# Redesigning an antibody against 4a-hydroxytetrahydrobiopterin dehydratase

The target is a eukaryotic 4a-hydroxytetrahydrobiopterin dehydratase: CGRDTPLLPADVVAARLPFLPDWALSDDGKAISRSFVAKNWGAAMAFINAASEVCEDEGHHPDLHLTNWRDVRVVLSTHAVGGLTLPDLVLAAKLDTVEVE

The starting antibody Fv, numbered sequentially along each chain: VH: EVQLVESGGGLIQPGGSLRLSCSASEFTLRDSAVTWVRQAPGKGLEWVSIIFPRSKTSYADSVKGRFSISRDDSRNTLYLQMNSLRAEDTAVYYCARYTFSASDGPGGTLEVIWGQGTMVTVSS VL: QSALTQPPSASGSPGQSVTISCTGTRSDIGGKNIVSWYQQHPGKAPKLIISETSKRASGVPARFSGSKSGNRASLTVSGLQTEDEADYYCSSNKSGEPQFVFGTGTKVTVL

Backbone model:
């Protein structure tokens, strides 16, 4: 993901979000995020480690937040172009396949 | 070849129940948004229900509270449980898979594949 | 459940163009909706021909094109051929909801 990756127009993002129902668009339209409460610390870390492998394979990396020992929040955006790109949506869909306990 | 095959249709009396199945080959149902669409004889297409990865569901108003969509990941099979059947539920029922993640240039492409359908007849 | 409105029929001679309208509301056509078109031959399952307003599905001939303006989407079949005789349905998701709606359907006849 780099400078040459096209920024997705707002109308394209809006058309795709119903197919990513666990992901919420930020108020400024430049990021999507998904939050959940894991069963425990171990489940949170298991998700994060599995997600890390997916992100490395894709060459695209979210912000990962673990707070309150089991609250997980994943934020996707493409900082190089200041908004959302197709890789953000692709990674969101792939992260939806990672198990959460 | 990526395929969806519906089964479980038949003749049932009003007020009865029936469970439809949709078996997938060469892809994993859990990773896709999968839907039921029906078509009454001689009529148009009507969306019925959808299930997403992570098991969120949505239903058409005409079936809400009577129909239930579910998925069995171990059998790679989608189900539609139909309760309190009415004559107006008579239709061919199709399952269809929405794929959203192709990287064929800017914006990607939505792809949809359909099964062959299974007939449900609700009649006395 | 409200259906999107399509003309019940349309016809043309081989080589001519046919345009099918699909009219809805702001919440199902006029906004940021995914508008799709399906072709259905008698006794067969529907087949996706256009997705996301104007993108042809794989293997769909270039004579099929789609567009949208306001609350109206359009499918045009240019250079009409006999195999294009079929029923055509538009479809859309409702804005902000994981709900979908189909159009009433249009039977295209090749004269």
């Amino acid at each position: 993901c780099g400078r040459d990756t096209p920024l997705l127009p707002a109308d394209v993002v809006a058309a795709r979000l119903p197919f990513l129902p666990d992901w919420a668009l930020s108020d400024d339209g430049k990021a999507i995020s998904r939050s959940f409460v894991a069963k425990n610390w171990g489940a949170a870390m298991a998700f994060i480690n599995a997600a890390s492998e997916v992100c490395e394979d894709e060459g695209h990396h979210p912000d990962l937040h673990l707070t309150n020992w089991r609250d997980v929040r994943v934020v996707l955006s493409t900082h190089a172009v200041g908004g959302l790109t197709l890789p953000d949506l692709v990674l969101a869909a792939k992260l939806d396949t990672v198990e959460v306990e | 070849e990526v395929q969806l095959v519906e089964s479980g249709g038949g003749l049932i009396q009003p007020g009865g129940s029936l469970r439809l199945s949709c078996s997938a080959s060469e892809f994993t149902l859990r990773d896709s948004a999968v839907t039921w669409v029906r078509q009454a004889p001689g009529k148009g297409l009507e969306w019925v229900s959808i299930i997403f990865p992570r098991s969120k569901t949505s239903y058409a108003d005409s079936v809400k509270g009577r129909f239930s969509i579910s998925r069995d990941d171990s059998r790679n099979t989608l189900y539609l449980q139909m309760n309190s059947l009415r004559a107006e539920d008579t239709a061919v029922y199709y399952c269809a898979r929405y794929t959203f993640s192709a990287s064929d240039g800017p914006g990607g492409t939505l792809e949809v594949i359909w099964g062959q359908g299974t007939m449900v007849t609700v009649s006395s | 459940q409200s259906a999107l409105t399509q003309p019940p029929s349309a016809s043309g001679s081989p080589g001519q163009s046919v345009t099918i309208s699909c009219t809805g509301t702001r919440s199902d056509i006029g906004g940021k909706n995914i508008v799709s078109w399906y072709q259905q031959h008698p006794g067969k399952a529907p087949k996706l021909i256009i997705s996301e307003t104007s993108k042809r599905a794989s293997g769909v001939p270039a004579r099929f094109s789609g567009s949208k303006s306001g609350n109206r989407a359009s499918l045009t079949v240019s250079g009409l051929q006999t195999e294009d005789e079929a029923d055509y349905y538009c479809s859309s998701n409702k804005s902000g909801e994981p709900q979908f709606v189909f159009g009433t359907g249009t039977k295209v006849t090749v004269l």

All structures and outcomes here come from computation, not from experiment.

## Step 1: VH Phe52Trp

Problem: Is VH Phe52Trp likely to gain or lose affinity?

Solution: It is predicted to lose affinity. In CDR-H2, Phe52 rests against target Phe19 and Pro21. Tryptophan leaves the complex without a reliable model, perhaps because its larger ring fits this hydrophobic patch poorly.

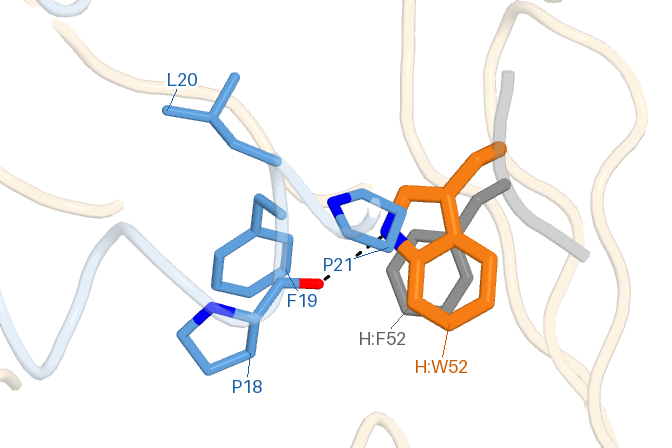
VH Phe52Trp, with the old side chain in gray, the new one in orange and target Pro18 through Pro21 in blue. Throughout, dashed lines are the polar contacts of just the one model drawn; the discussion ignores those that don't recur across predictions.

## Step 2: VL Asn93Met

Problem: Does VL Asn93Met make a stronger or a weaker binder?

Solution: A far stronger one, by prediction, and it becomes the best design so far. Asparagine in CDR-L3 only grazes target Pro18, whereas methionine packs against both Pro18 and Phe19. A flexible, nonpolar side chain probably suits these helix residues better than a short amide.

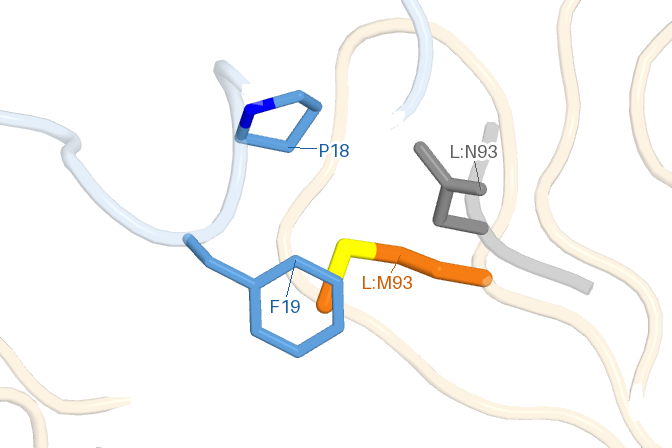
VL Asn93Met beside target Pro18 and Phe19.

## Step 3: VH Pro106Leu

Problem: Would you expect VH Pro106Leu to loosen the antibody's hold?

Solution: Yes, the modelled hold loosens. Either residue contacts target Pro6, but other contacts shift: VH Phe100 trades target Phe19 for Leu86, and VH Asp31 gains a salt bridge to target Lys94. Proline's rigidity may help set the shape of CDR-H3.

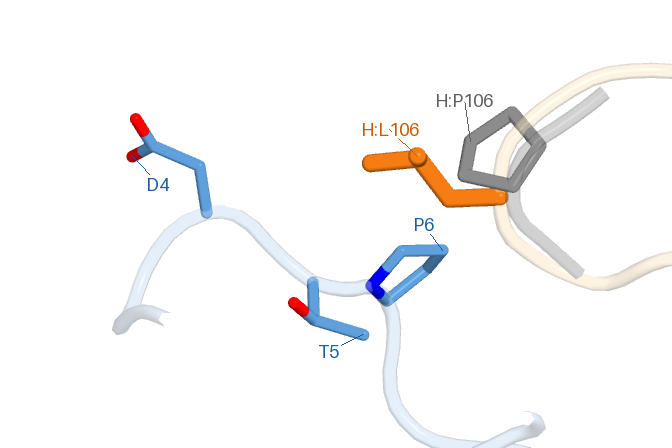
VH Pro106Leu near target Asp4, Thr5 and Pro6.

## Step 4: VH Arg54Lys

Problem: What is VH Arg54Lys likely to do to binding?

Solution: It sharply diminishes predicted binding. This CDR-H2 arginine lies against target Asp22, Arg34 and Asp96, forming a salt bridge with Asp22. Lysine keeps that bridge but stops packing against Arg34, while staying near its like charge. The bridge from VH Arg30 to target Glu99 also disappears. Arginine's broad, flat tip seems to supply something charge alone cannot.

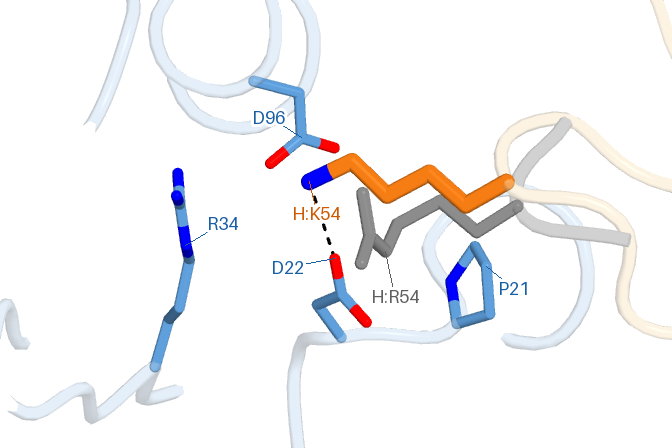
VH Arg54Lys near target Asp22, Arg34 and Asp96, with the old binder overlaid on the new pose.

## Step 5: VH Pro53Lys

Problem: Should affinity rise or fall with VH Pro53Lys?

Solution: Computed affinity falls steeply. Pro53 only brushes target Asp96, and the lysine variant cannot be placed with confidence. The proline may matter mainly for shaping CDR-H2 between Phe52 and Arg54.

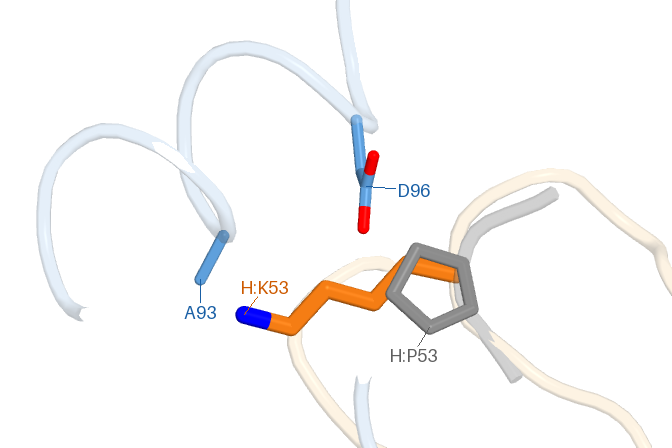
VH Pro53Lys near target Ala93 and Asp96.

## Step 6: VH Gly108Ala

Problem: Is the VH Gly108Ala variant stronger or weaker than the best design so far?

Solution: Much weaker, in the model. The backbones of VH Gly107 and Gly108 both hydrogen-bond to target Arg16. Alanine loses both bonds, along with the contact between VH Pro106 and target Pro6. The loop probably needs a conformation that glycine adopts more easily.

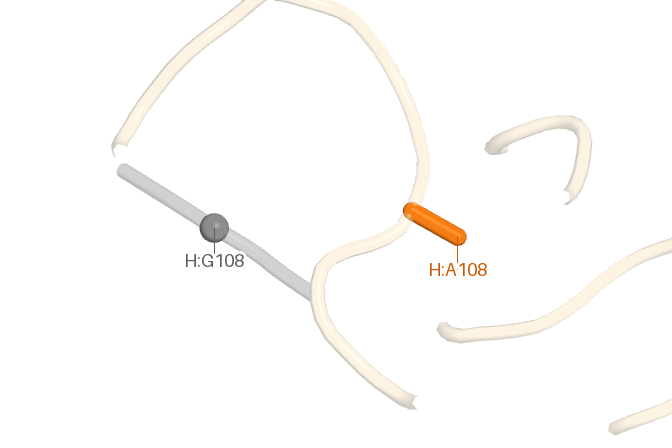
VH Gly108Ala, with the old binder overlaid on the new pose and no target residue close enough to draw.

## Step 7: VH Ala102Leu

Problem: Would VH Ala102Leu weaken the grip on the target?

Solution: Yes, the predicted grip weakens greatly. This CDR-H3 alanine just reaches target Leu86, and leucine yields no dependable pose. There may be too little room for it.

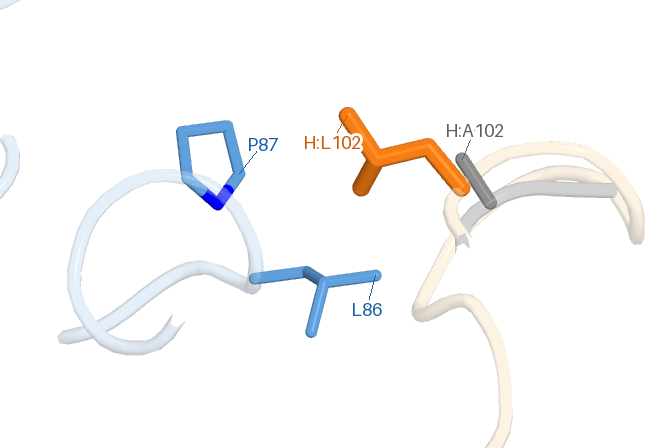
VH Ala102Leu near target Leu86 and Pro87.

## Step 8: VH Arg30Met/Pro53Arg/Arg54Ile

Problem: How is VH Arg30Met/Pro53Arg/Arg54Ile likely to affect binding?

Solution: Binding is expected to drop sharply. The original arginines form salt bridges, VH Arg30 with target Glu99 and VH Arg54 with target Asp22, which nonpolar replacements cannot do. With an uncertain pose and three simultaneous changes, no single one can take the blame.

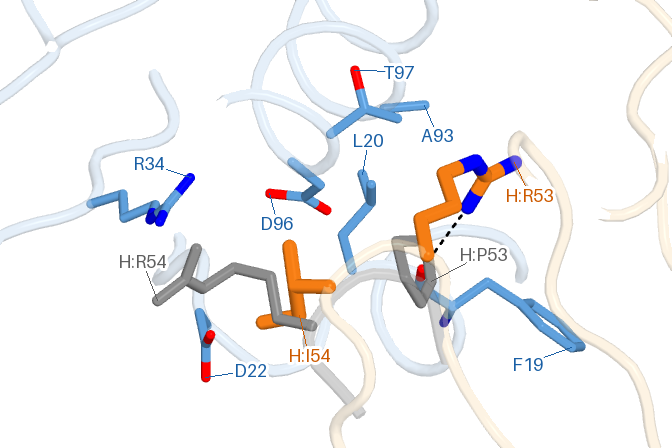
VH Pro53Arg/Arg54Ile near target Asp22, Arg34, Asp96 and Thr97.

## Step 9: VH Ala33Leu/Gly107Asp and VL Asn33Glu

Problem: Does VH Ala33Leu/Gly107Asp with VL Asn33Glu gain or lose affinity?

Solution: It loses predicted affinity. VH Leu33 turns a marginal contact with target Phe19 into packing, and VH Asp107 keeps the backbone bond to target Arg16. VL Glu33 gives up a faint contact with target Ala15. Elsewhere, VL Ile34 leaves target Arg16. These mixed changes offer no clear explanation.

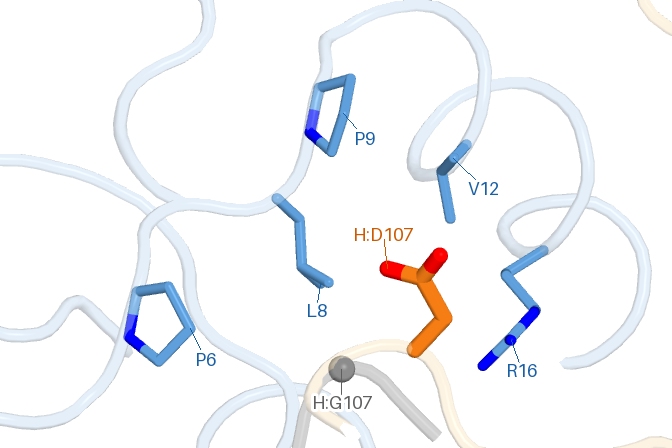
VH Gly107Asp near target Pro6, Leu8, Val12 and Arg16.

## Step 10: VH Phe52Gly

Problem: Which describes the VH Phe52Gly variant, a stronger binder or a weaker one?

Solution: A far weaker one, by prediction. Glycine removes the ring that covers target Phe19 and Pro21, and no trustworthy pose emerges. Together with the tryptophan result, this suggests that phenylalanine's size suits the site.

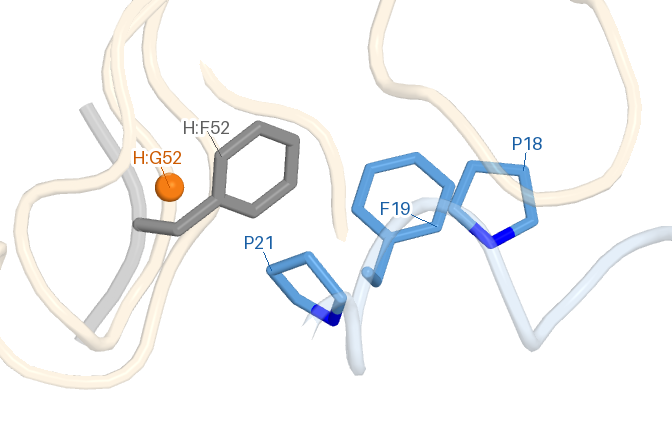
VH Phe52Gly beside target Pro18, Phe19 and Pro21.

## Step 11: VH Arg30Ser

Problem: Would you expect VH Arg30Ser to loosen the hold?

Solution: No, the modelled hold tightens, and serine is carried forward. The CDR-H1 arginine packs against target Thr97, hydrogen-bonds to its backbone and pairs with Glu99, while serine merely skims Thr97. Those losses do not explain the gain. However, VH Asp73 no longer sits near target Glu99, which may relieve some repulsion.

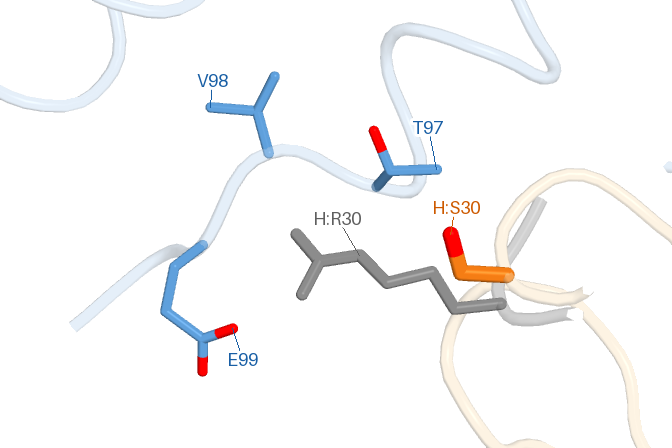
VH Arg30Ser near target Thr97, Val98 and Glu99.

## Step 12: VH Arg54Leu/Leu110Ile and VL Glu52Tyr

Problem: What should VH Arg54Leu/Leu110Ile with VL Glu52Tyr do to binding?

Solution: Computed binding is greatly diminished. Beforehand, VH Arg54 pairs with target Asp22, VL Glu52 pairs with target Arg16, and VH Leu110 touches target Phe19. Removing the charged partners is a plausible cause, but the new pose is unreliable and the effects cannot be separated.

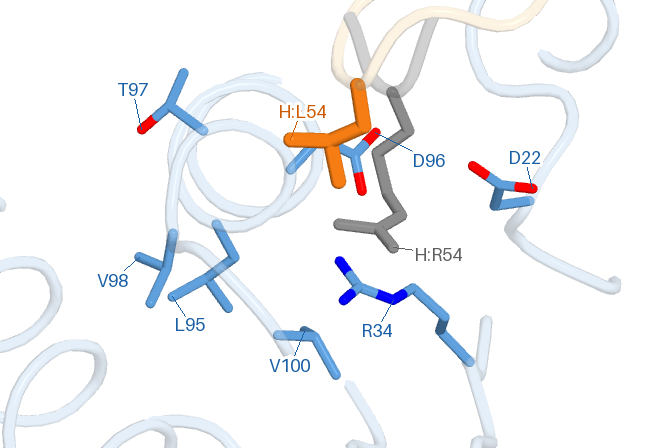
VH Arg54Leu near target Asp22, Arg34 and Asp96, with the variant overlaid on the earlier pose.

## Step 13: VH Pro53Ser/Phe100Arg and VL Glu52Asp

Problem: Is affinity likely to rise or fall with VH Pro53Ser/Phe100Arg and VL Glu52Asp?

Solution: It is predicted to fall a long way. VH Phe100 nestles against target Arg16, Leu20 and Leu89, probably a poor home for another positive charge. The other replacements may disturb VH Pro53's contact with target Asp96 and VL Glu52's bridge to target Arg16. Without a credible pose, all three remain suspects.

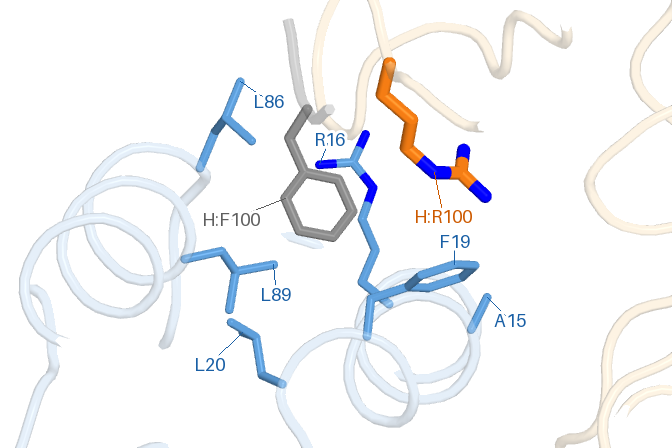
VH Phe100Arg among target Arg16, Leu20, Leu86 and Leu89.

## Step 14: VH Tyr98His and VL Ala57Pro/Ser95Asp

Problem: Does VH Tyr98His with VL Ala57Pro/Ser95Asp give a stronger or a weaker binder?

Solution: A stronger one in the model, making this the best design so far. Histidine lies against target Phe19, as tyrosine does, and neither VL position has a lasting target contact before or after. VL Lys32 and Ile34 actually lose some packing, so the contacts reveal neither why the set helps nor which replacement matters.

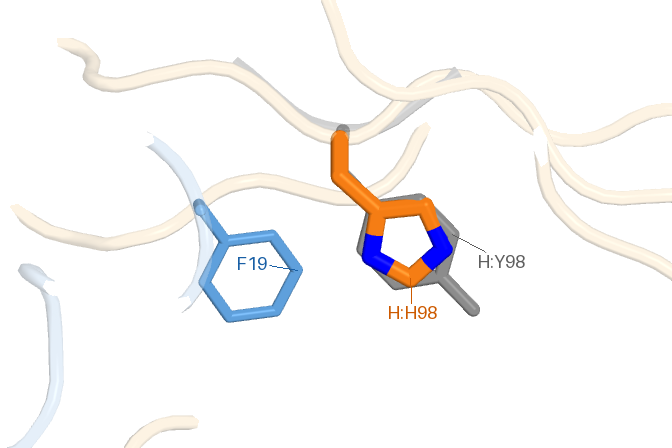
VH Tyr98His beside target Phe19.

## Step 15: VL Asn33Gly

Problem: Would VL Asn33Gly loosen the antibody's grip?

Solution: No, the predicted grip is about the same, and asparagine stays. Neither residue engages the target consistently, and a new contact between VH Phe100 and target Val90 brings no evident benefit.

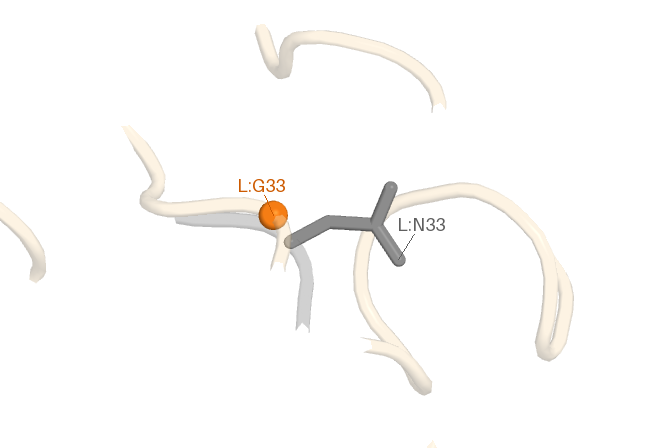
VL Asn33Gly, with no target residue close enough to draw.

## Step 16: VH Glu111Ser

Problem: What is VH Glu111Ser likely to do to binding?

Solution: Little or nothing, by prediction, so glutamate remains. Neither side chain makes a stable contact with the target, which probably explains the tolerance.

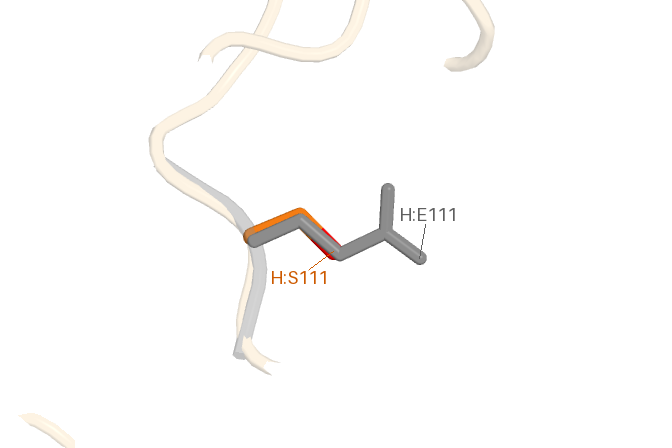
VH Glu111Ser, with no target residue within drawing range.

## Step 17: VH Phe100Tyr/Gly107Glu and VL Lys55Trp

Problem: Does VH Phe100Tyr/Gly107Glu with VL Lys55Trp gain or lose affinity?

Solution: A large loss is predicted. VH Tyr100 hydrogen-bonds to the backbone of target Arg16 but loses phenylalanine's packing with Leu20, Leu86 and Leu89. VH Glu107 keeps its backbone bond and adds contacts with target Pro6 and Leu8, while VL Trp55 removes a positive charge near target Arg16. The lost leucine contacts may outweigh these gains, though no replacement is tested alone.

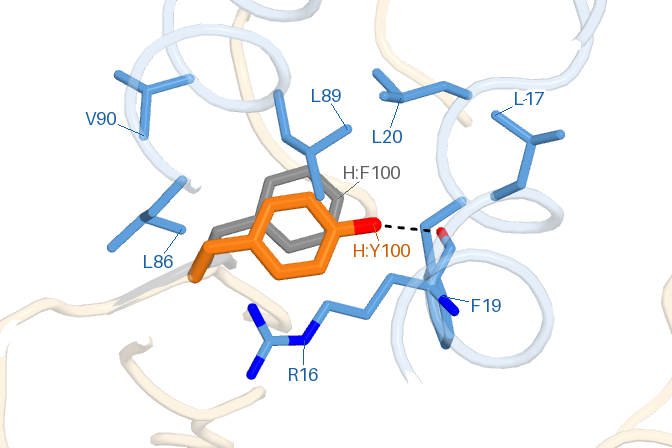
VH Phe100Tyr among target Arg16, Leu20, Leu86 and Leu89.

## What this target wants

The best design overall comes from step 14. It carries VH Arg30Ser/Tyr98His and VL Ala57Pro/Asn93Met/Ser95Asp, and is predicted to bind far better than the start, with moderate confidence in the modelled interface.

Its sequence: VH: EVQLVESGGGLIQPGGSLRLSCSASEFTLSDSAVTWVRQAPGKGLEWVSIIFPRSKTSYADSVKGRFSISRDDSRNTLYLQMNSLRAEDTAVYYCARHTFSASDGPGGTLEVIWGQGTMVTVSS VL: QSALTQPPSASGSPGQSVTISCTGTRSDIGGKNIVSWYQQHPGKAPKLIISETSKRPSGVPARFSGSKSGNRASLTVSGLQTEDEADYYCSSMKDGEPQFVFGTGTKVTVL

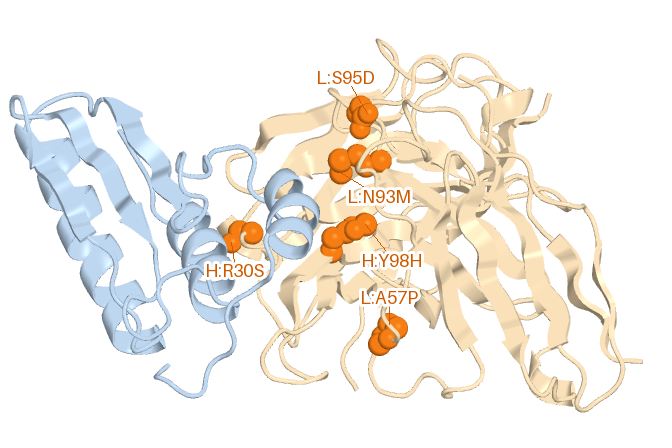
The final complex, with the target in pale blue, the binder in pale orange and the changed side chains as orange spheres.

The predictions favor surrounding target Phe19 with rings and nonpolar side chains: VH Phe52, His98 and Leu110, and VL Met93 and Phe100. Methionine at VL 93 gives the clearest gain, while VH 52 prefers phenylalanine to either tryptophan or glycine.

Around target Arg16, they favor backbone hydrogen bonds from VH Gly107 and Gly108, a salt bridge from VL Glu52, and a phenylalanine at VH 100 that also reaches the target's leucines. Opposite target Asp22, arginine at VH 54 outperforms lysine. Not every salt bridge is worth keeping, though, since VH 30 does better as serine.

The predictions argue against adding bulk at VH Ala102 or Gly108 and against replacing VH Pro53 or Pro106, all of which may help their loops fit. More tentatively, they also discourage polar groups at VH 100.